# Minibinder design against a bacterial tyrosine recombinase domain protein

The target is a bacterial protein containing a tyrosine recombinase domain, a fold known for cutting and rejoining DNA. The binder is a 64-residue miniprotein that meets it with two helices. All structures and binding outcomes here come from computational prediction, and none has been measured in an assay.

Target sequence: MPRLTDARVSAISPPASGQEEHPDDLVKGLRLRVGAGGRKAWIVRTRAGQKQINKTLGPYPLISLATARDQAREFLIALAREGEVRGKRTFGELADHWINNVAKARNKSWRNQERRLEIYVLPKWRNTDLASIRRADVRDLIDSVDGIVAPGRALAIIRTLFRYAMARDWVDASPAEAISNPSQDVPRDRFLNMDEVARVYRAADMMGYPFAGFLKLLILTGQRRTEVASMRWADIDLTAGTWVLASQDTKSARAHLVPLSPQAVALLKATPEFGPYVWSSDGQTHTKCYSQGKAKLDKLLTASGGEMKPWRLHDLRRTAATHMVRLSVSELVVGRVLNHAPQGVTARTYALHSYEAEKRAALAEWADEIERSVALPPAG

Starting binder sequence: MIEKALRWISFIPQPAGPRMKYIRDANERNGLSEKDLAFLVEIALEGFEQNVRVFLRFLEREAQ

Modelled complex:
């Protein structure tokens, strides 16, 4: 076929009726369309899968042969990129597909599995491209899950979904395969003795902002990892020594008041502000990189004084509770420090008392015990 | 801006004493290998560097 040239494009005669198309040799799919009335236009004719694509670029001579070639190349490249993007799936699509084709068909517990996805995984990954989820993303999500058993349950369903995705060739490999269940190596009732608390508290100084201060405050307050990580300056009164957490239950919306020990107040007073969150590396979002910080802390502890028994950041909450009881704080007051729901009729009757003074005394005794332990020589 | 920046500048090196004490106490008590000692010094420097990195992000944000 003769190559289209400027001279040839100009010289092509109209057909007697209908239209003729003259293909270009240099850009596959580019054609000059010539109508019986003598109108000349550039088109791109190609296939995307089984669909035939016809794109009109515009009229000749307004659009030259050289310009038509450039525009055709750009269009064909864009079309190829669209084909690659159309093949991508989100984690939410995977989850829906699995629920509808596997979980519902297998047993009545599928509602529990759907619920776990909705609570622990889908809030972060519903719209995330499935192929973009890496091992570190899985680790970070699992580390963000509160509770002793819930992290392992979240990991299990993530593994199940990625095995299902691999079986269907939606992904090449599972990002969750090499991740250990973080709760399998730690006893259900693990807490740190005071020597271990002192080791961790001293080691925090070796870490940088925000993890160092976040870790110390987590120890001092006994609150949940996610609550301390998302502390806002607006919710803290350093003069009164109070920190107010929003209710997690809209039906019983009650603020949880956390008294701040003198040691916690001193820590916060020494902490510079960067945005609305106390613990933030970017001034816009609160800290979330717990697993990376914990891993570095574990290496630090091992190198400086020998390996500690396996433990997790959320064990610090049980640690605070256990030691406050040892220091003669009533279990009722400990429960109020931890924001536990009242149990039984008698406890519900007394739920209206704030317990602020009792909680303040408990957390002050805990902080004093930590300070005394840190001042002691390490037991070795 | 100036007040917050001064707080950050004073904060960047602030745990230097406790970091050095931590390393010294660990070495005196356990007789650390050169490898472990170097690792602890590296961790201390990374903590300082992290504080500097966050401060630089603070300056960038305040400049906007």
């Amino acid at each position: 076929m003769p190559r289209l040239t400027d001279a040839r494009v100009s010289a092509i005669s109209p057909p007697a009726s209908g239209q003729e198309e003259h293909p270009d040799d240099l850009v596959k799919g580019l054609r000059l369309r010539v109508g019986a009335g003598g109108r000349k236009a550039w088109i791109v004719r190609t296939r995307a899968g089984q669909k035939q694509i016809n794109k009109t670029l515009g009229p000749y001579p307004l659009i030259s042969l050289a310009t038509a070639r450039d525009q055709a190349r750009e269009f064909l490249i864009a079309l190829a990129r669209e084909g690659e993007v159309r093949g991508k799936r989100t984690f939410g699509e995977l989850a829906d597909h699995w629920i509808n084709n596997v979980a519902k068909a297998r047993n009545k517990s599928w509602r529990n599995q759907e619920r776990r996805l909705e609570i622990y995984v889908l809030p972060k990954w519903r719209n995330t491209d499935l192929a973009s989820i890496r091992r570190a993303d899985v680790r970070d999500l699992i580390d963000s899950v509160d509770g002793i058993v819930a992290p392992g349950r979240a990991l299990a369903i993530i593994r199940t979904l990625f095995r299902y995705a691999m079986a269907r060739d939606w992904v090449d490999a599972s990002p969750a395969e090499a991740i250990s269940n973080p709760s399998q190596d730690v006893p259900r009732d693990r807490f740190l003795n005071m020597d271990e608390v002192a080791r961790v508290y001293r080691a925090a100084d070796m870490m940088g902002y925000p993890f160092a201060g976040f870790l110390k405050l987590l120890i001092l307050t006994g609150q949940r990892r996610t609550e301390v990580a998302s502390m806002r300056w607006a919710d803290i009164d350093l003069t009164a020594g109070t920190w107010v957490l929003a209710s997690q239950d809209t039906k019983s919306a009650r603020a949880h008041l956390v008294p701040l020990s003198p040691q916690a107040v001193a820590l916060l007073k020494a902490t510079p502000e960067f945005g609305p969150y106390v613990w933030s590396s970017d001034g816009q979002t609160h800290t979330k990189c717990y697993s990376q910080g914990k891993a570095k802390l574990d290496k630090l502890l091992t190198a400086s004084g020998g390996e500690m028994k396996p433990w997790r950041l959320h064990d610090l909450r049980r640690t605070a509770a256990t030691h406050m009881v040892r220091l003669s704080v009533s279990e009722l007051v400990v429960g109020r420090v931890l924001n536990h729901a009242p149990q039984g009729v008698t406890a519900r009757t007394y739920a209206l008392h704030s317990y602020e003074a009792e909680k303040r005394a408990a957390l002050a005794e805990w902080a004093d015990e930590i300070e005394r332990s840190v001042a002691l020589p390490p037991a070795g | 801006m100036i007040e917050k920046a001064l707080r950050w500048i004073s904060f960047i090196p602030q745990p230097a004493g406790p970091r050095m004490k931590y390393i010294r106490d660990a070495n005196e008590r356990n007789g650390l290998s050169e490898k472990d000692l170097a690792f602890l010094v590296e961790i201390a420097l990374e903590g300082f560097e992290q504080n500097v990195r966050v401060f630089l992000r603070f300056l960038e944000r305040e400049a906007q």

The site includes helical target residues around Met206 and Ser304, together with loops bearing Gly208 and Tyr209, Pro272 to Phe274, and Ser281 to Gln284. Every target residue named here is numbered above 200, and lower numbers belong to the binder. Each variant is made from, and compared with, the incumbent, meaning the best design so far.

1. The Arg61 to Ala form of the binder is predicted to grip the target less tightly. Arg61, near the end of the second helix, lies against Phe274, Gly283 and Gln284 and hydrogen bonds to the Gly283 backbone, whereas alanine makes no lasting contact. Farther away, Arg7 and Trp8 lose their bonds to the Thr271 and Glu273 backbone, so the cost may not be purely local. The starting design remains the incumbent.

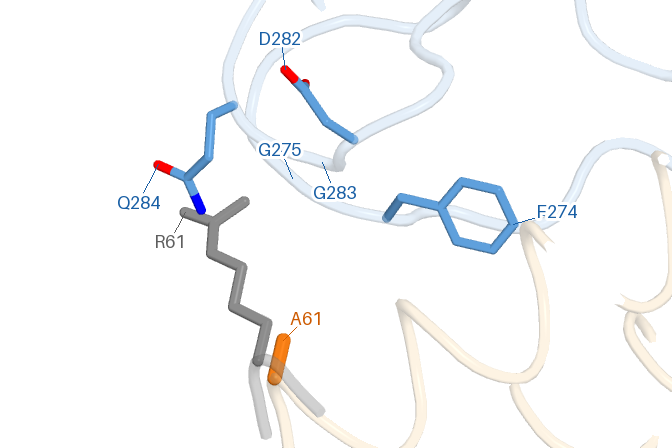
Arg61 to Ala near Phe274, Gly283 and Gln284, with the old side chain in gray, the new one in orange and target residues in blue. The close-ups each come from a single predicted structure, whose polar contacts are dashed; only those that persist from model to model count as bonds in the text.

2. If Ala26 to Tyr and Asp36 to Tyr are introduced together, the predicted verdict is a large impairment. Ala26 in the first helix rests against Ser304, and Asp36 in the second against Ala303. The variant cannot be placed reliably on the target. Bulky rings may not fit where the binder approaches so closely, but neither edit can be blamed alone. Both are dropped.

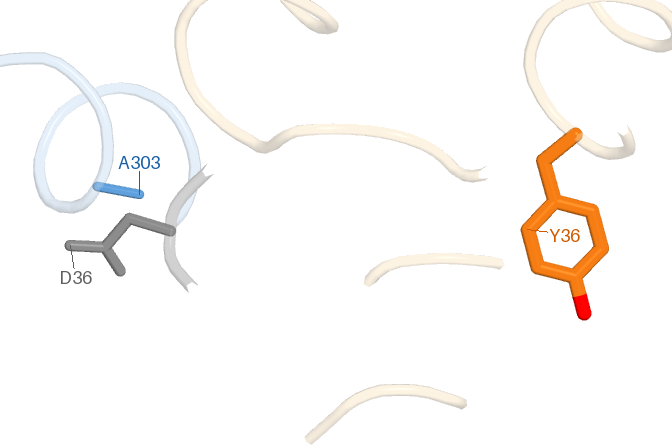
Asp36 to Tyr beside Ala303, with the variant laid onto the earlier design's pose.

3. With Tyr22 to Leu introduced, predicted affinity falls sharply. From the first helix, tyrosine spans Arg202, Ala203, Met206, Leu300 and Ser304, and also hydrogen bonds to Ser304. Leucine keeps only Arg202 and Ala203, and nearby Arg19 loses its bond to the Met207 backbone. Hydrophobic character alone seems insufficient without the ring's reach and its hydroxyl. Tyr22 stays.

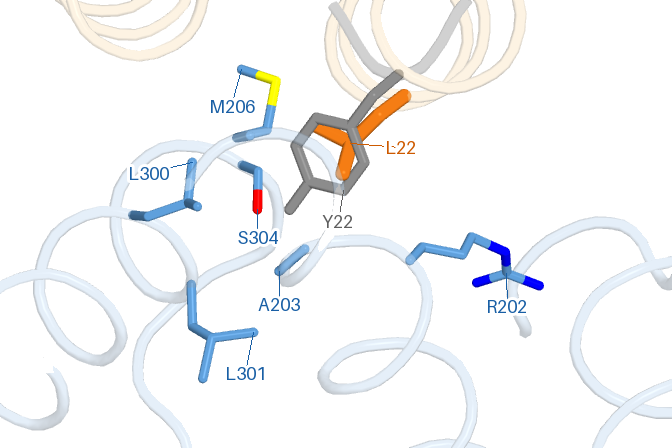
Tyr22 to Leu among Arg202, Ala203, Met206, Leu300 and Ser304.

4. What happens to predicted binding with Tyr22 to Gln is that it goes down steeply. Glutamine only grazes Arg202, Asp205 and Met206, and does not reproduce the bond to Ser304. Ile43 also loses touch with Met206. Since neither leucine nor a flexible polar side chain substitutes, this patch probably needs a broad aromatic surface, perhaps with the hydroxyl too. The edit is discarded.

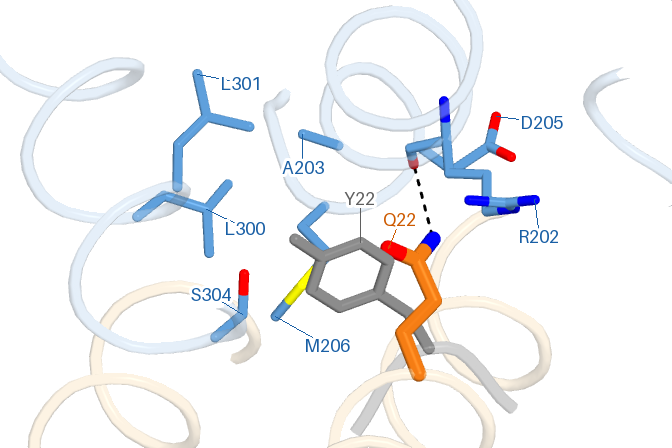
Gln in place of Tyr22, with Arg202, Asp205, Met206 and Ser304.

5. Gly47 to Ser is evaluated for its effect on binding, and the predicted call is favorable. Glycine, midway along the second helix, only brushes Met206, Met207 and Gly208. Serine settles against Met207 and hydrogen bonds to the backbone of Met206 and Gly208. Its small hydroxyl-bearing side chain appears to fill a gap while satisfying exposed backbone groups. This variant becomes the incumbent.

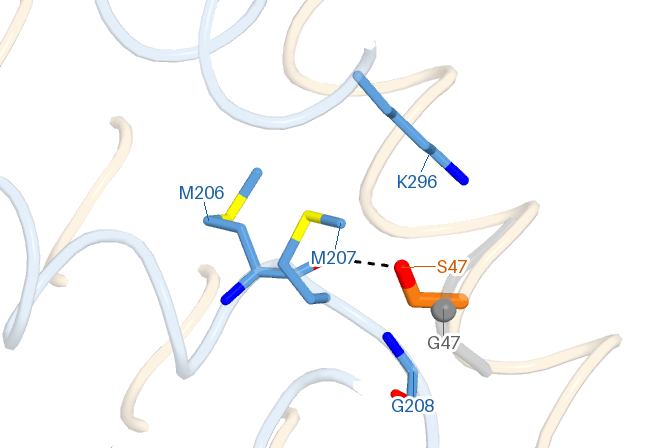
Gly47 to Ser next to Met206, Met207 and Gly208.

6. For Phe58 to Asn with Arg61 to Gln, predicted binding is lower. Both positions lie late in the second helix. Asn58 still touches Phe274, as phenylalanine does, but offers less nonpolar surface. Gln61 gives up arginine's contact with Phe274 and its bond to Gly283, merely skimming Asp282 and Gln284. Arg7 also loses its backbone bonds, and Trp8 leaves Tyr209. Thinner cover over Phe274 may contribute, though the edits cannot be separated. Neither is kept.

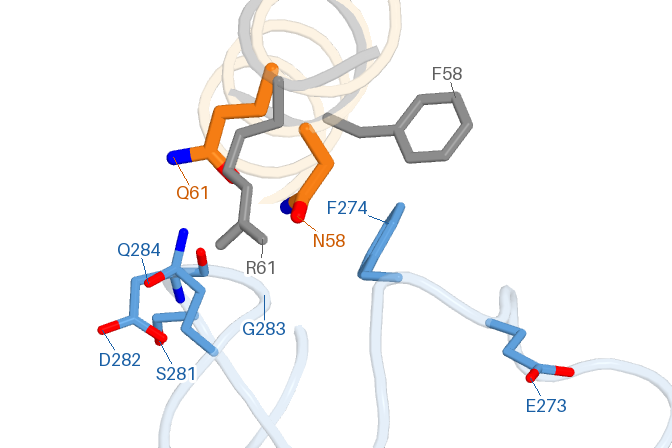
Phe58 to Asn and Arg61 to Gln around Phe274, Asp282, Gly283 and Gln284.

7. The form carrying Pro18 to Lys and Asp36 to Asn is predicted to grip the target more tightly. In the first helix, Lys18 lies against Asp205 as proline does, although its charge comes near the similarly positive Lys216. Asn36 keeps the contact with Ala303 and adds a hydrogen bond to its backbone. An amide can donate a bond to a carbonyl where a charged aspartate cannot, which may explain the gain, but the credit belongs to the pair. Both edits join Ser47 in the new incumbent.

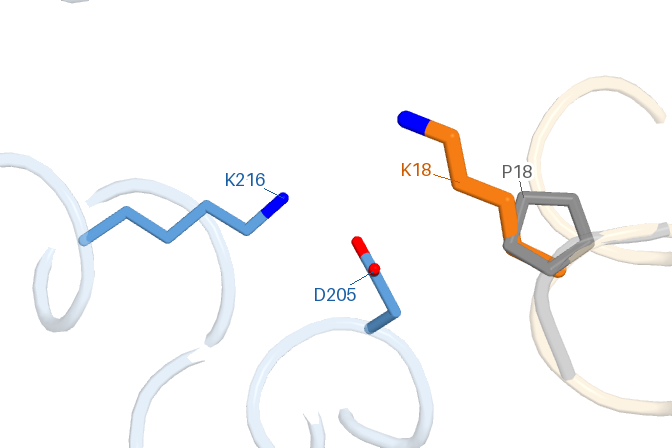
Pro18 to Lys near Asp205 and Lys216.

8. If Arg29 is changed to Ala, the predicted verdict is essentially no change. Arg29, late in the first helix, leans on Pro378 in the target's C-terminal tail. Alanine has only glancing contact with Pro378 and Gly380, which suggests that this peripheral interaction contributes little. The incumbent keeps Arg29.

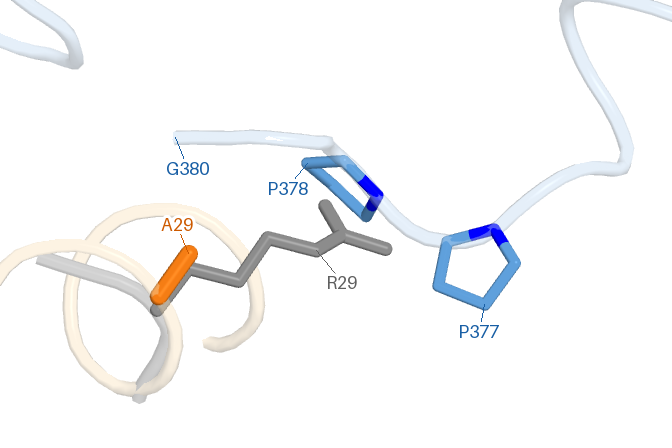
Arg29 to Ala by Pro377, Pro378 and Gly380.

9. With Phe11 to Met and Leu32 to Met introduced, predicted affinity falls. Phe11 in the first helix sits against Tyr209 and Pro272, while methionine leaves Tyr209 for Ala270, Thr271 and Pro272. Arg7 loses its backbone bonds to Lys269 and Thr271, and Trp8 loses Tyr209. In the binder's connecting loop, Met32 preserves leucine's contact with Ser304. The contacts point toward a disturbed aromatic cluster around position 11, though that edit is not isolated. The incumbent stands.

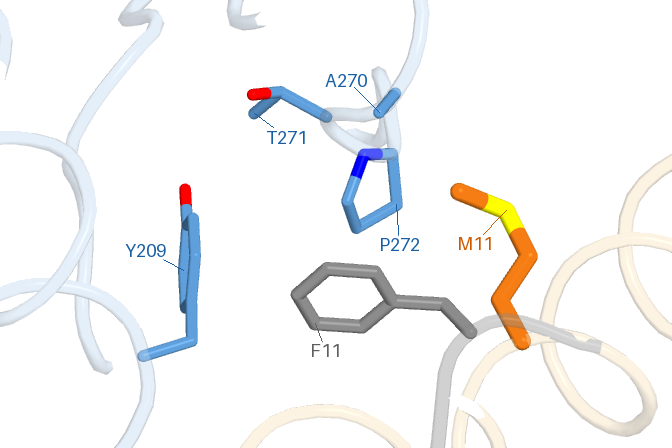
Phe11 to Met with Tyr209, Ala270, Thr271 and Pro272.

10. What happens to predicted binding with Ala44 to Phe is that it stays about level. In the incumbent, this second-helix alanine only grazes Met206, and phenylalanine does no more. The ring apparently finds no pocket to fill. Leu32 loses contact with Ser304 without evident cost. The edit is not carried forward.

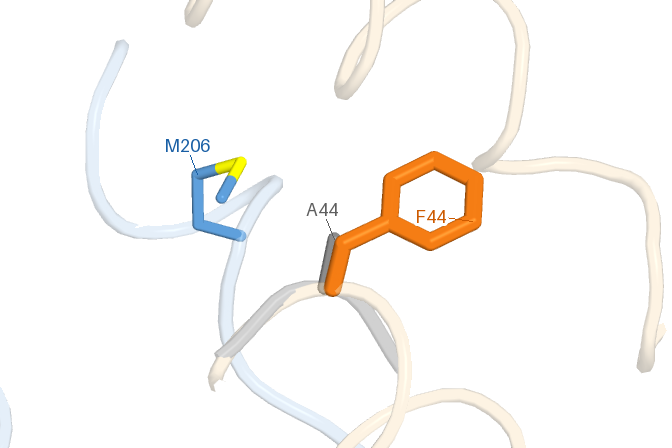
Ala44 to Phe near Met206.

11. Phe11 to Val and Ile23 to Asn are evaluated together, and the predicted call is strongly unfavorable. In the first helix, Phe11 covers Tyr209 and Pro272, and Ile23 covers Met206, but neither replacement holds a steady contact. The binder shifts, with Met1 and Lys4 gaining contacts around Pro272 and Glu273 while Arg7 and Trp8 lose their backbone bonds. Removing hydrophobic support at separate points probably unseats the helix, although each edit's share is unknown. Both are dropped.

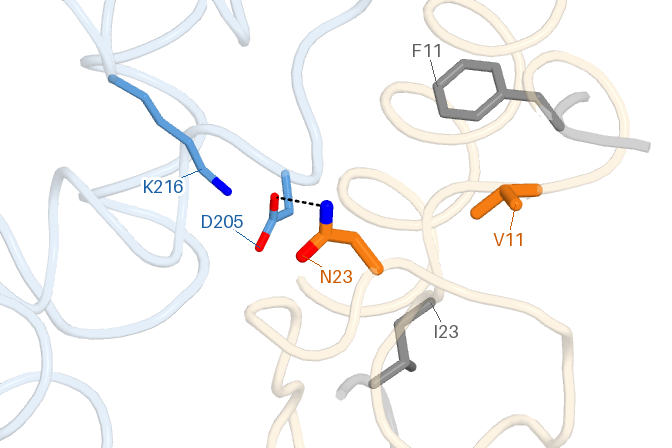
Phe11 to Val and Ile23 to Asn, with the old binder laid onto the new pose and Asp205 and Lys216 drawn.

12. For Phe39 to Tyr with Val54 to Ile, predicted binding is steady. Both second-helix positions keep their partners: Lys299 and Ala303 for residue 39, and Tyr209, Phe274 and Ser281 for residue 54. The added hydroxyl makes no hydrogen bond to the target, and the extra carbon reaches no new residue. These conservative edits seem tolerated, but the incumbent is unchanged.

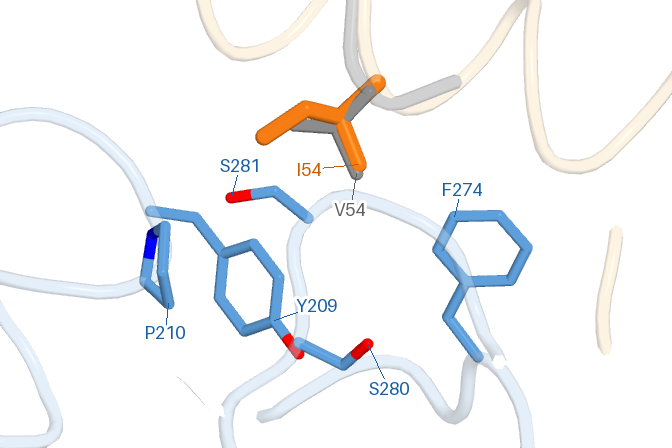
Val54 to Ile among Tyr209, Phe274 and Ser281.

13. The Arg61 to Ala form, now made from the incumbent carrying Lys18, Asn36 and Ser47, is predicted to grip about as tightly. Here arginine lies against Phe274 and Gln284 and hydrogen bonds to Gln284, while alanine just brushes Phe274. Unlike in variant 1, Arg7 and Trp8 keep their bonds. The strengthened interface may depend less on this edge, so an edit's effect can vary with its background. Arg61 is retained.

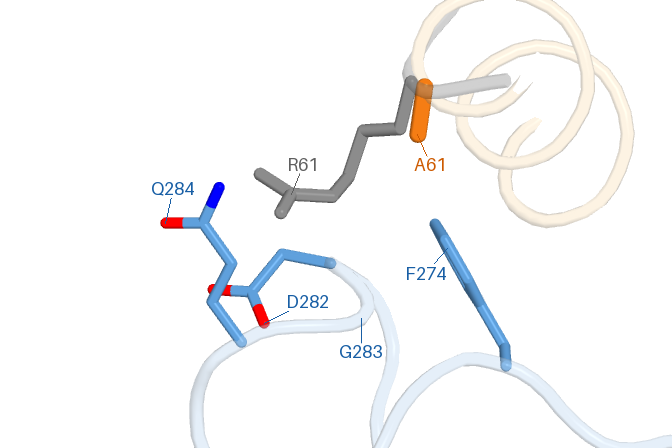
Arg61 to Ala near Phe274, Asp282, Gly283 and Gln284.

14. If Arg29 to Tyr and Val54 to Ile are introduced, the predicted verdict is little or no change. Tyr29 extends arginine's contact with Pro378 to Pro377, and Ile54 again keeps valine's partners. As with variant 8, how closely position 29 engages the target's tail seems to matter little. Neither edit is adopted.

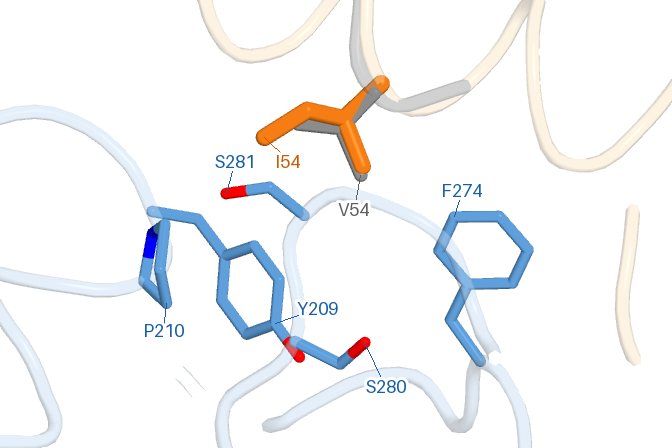
Ile in place of Val54, with Tyr209, Pro210, Phe274 and Ser281.

15. With Leu32 to Trp introduced, predicted affinity drops steeply. Leucine meets Ser304 from the loop between the binder's helices, whereas the tryptophan variant has no dependable placement on the target. Because variant 10 loses that contact harmlessly, the likelier problem is that the large indole crowds the target or distorts the loop. Leu32 stays.

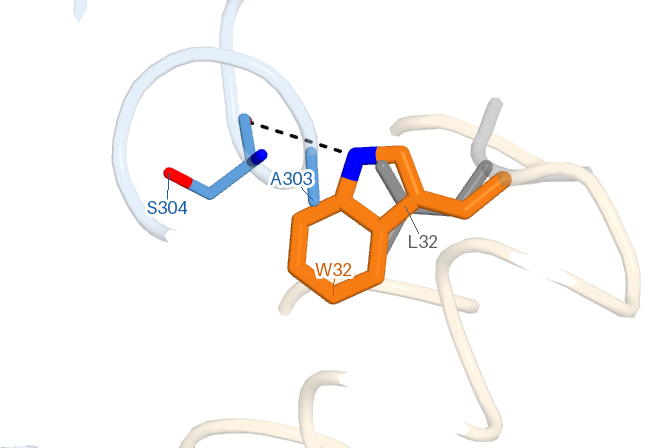
Leu32 to Trp beside Ala303 and Ser304.

16. What happens to predicted binding with Lys18 to Arg and Arg29 to Val is that it stays roughly put. Arg18 keeps lysine's contact with Asp205 and adds a salt bridge to it, but remains near the positive Lys216. Val29 still touches Pro378. The salt bridge brings no evident benefit in this pair, possibly because solvent exposure or nearby repulsion offsets it. The incumbent is retained.

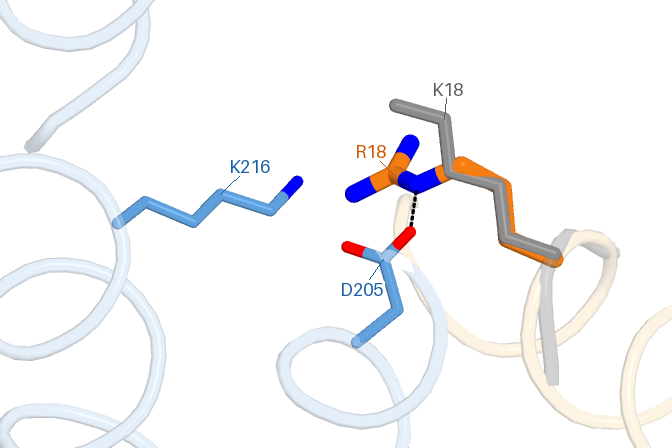
Lys18 to Arg near Asp205 and Lys216.

The best design overall is variant 7, carrying Pro18 to Lys, Asp36 to Asn and Gly47 to Ser. It is predicted to bind better than the starting design, and its interface is modelled with confidence.

Final binder sequence: MIEKALRWISFIPQPAGKRMKYIRDANERNGLSEKNLAFLVEIALESFEQNVRVFLRFLEREAQ

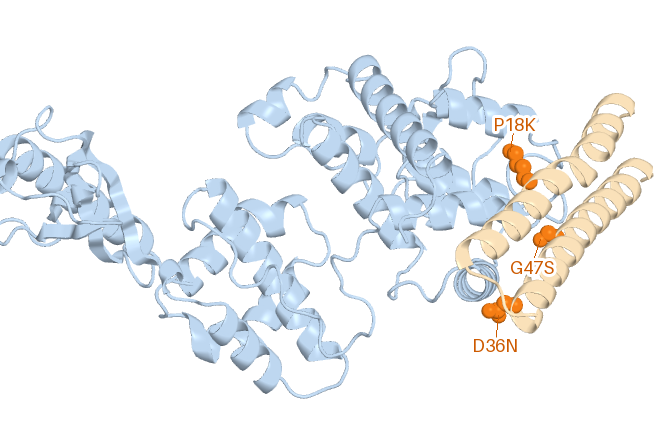
The whole final complex, with the target in pale blue, the binder in pale orange and side chains that differ from the start as orange spheres.

The predictions favor a binder that combines aromatic packing with hydrogen bonds to the target's backbone. Tyr22 is the clearest anchor, reaching across Met206 to Leu300 and Ser304. Paired edits also support an aromatic residue at 11 against Tyr209 and Pro272, a hydrophobic one at 23 against Met206 and, more tentatively, Phe58 against Phe274. Arg7 and Trp8 are never edited, but several weaker variants lose their backbone bonds.

Compact polar side chains are favored where the target's backbone is within reach: serine at 47 for Met206 and Gly208, and probably asparagine at 36 for Ala303, which is tested only alongside Lys18. Position 29 is permissive, 44 accepts a ring, 39 and 54 tolerate conservative edits, and Arg61 appears dispensable in the improved background.

The predictions argue against replacing Tyr22 with leucine or glutamine, stripping hydrophobic cover from Tyr209 and Met206, and adding bulk near Ala303 and Ser304, whether as tryptophan at 32 or as tyrosines at 26 and 36 together.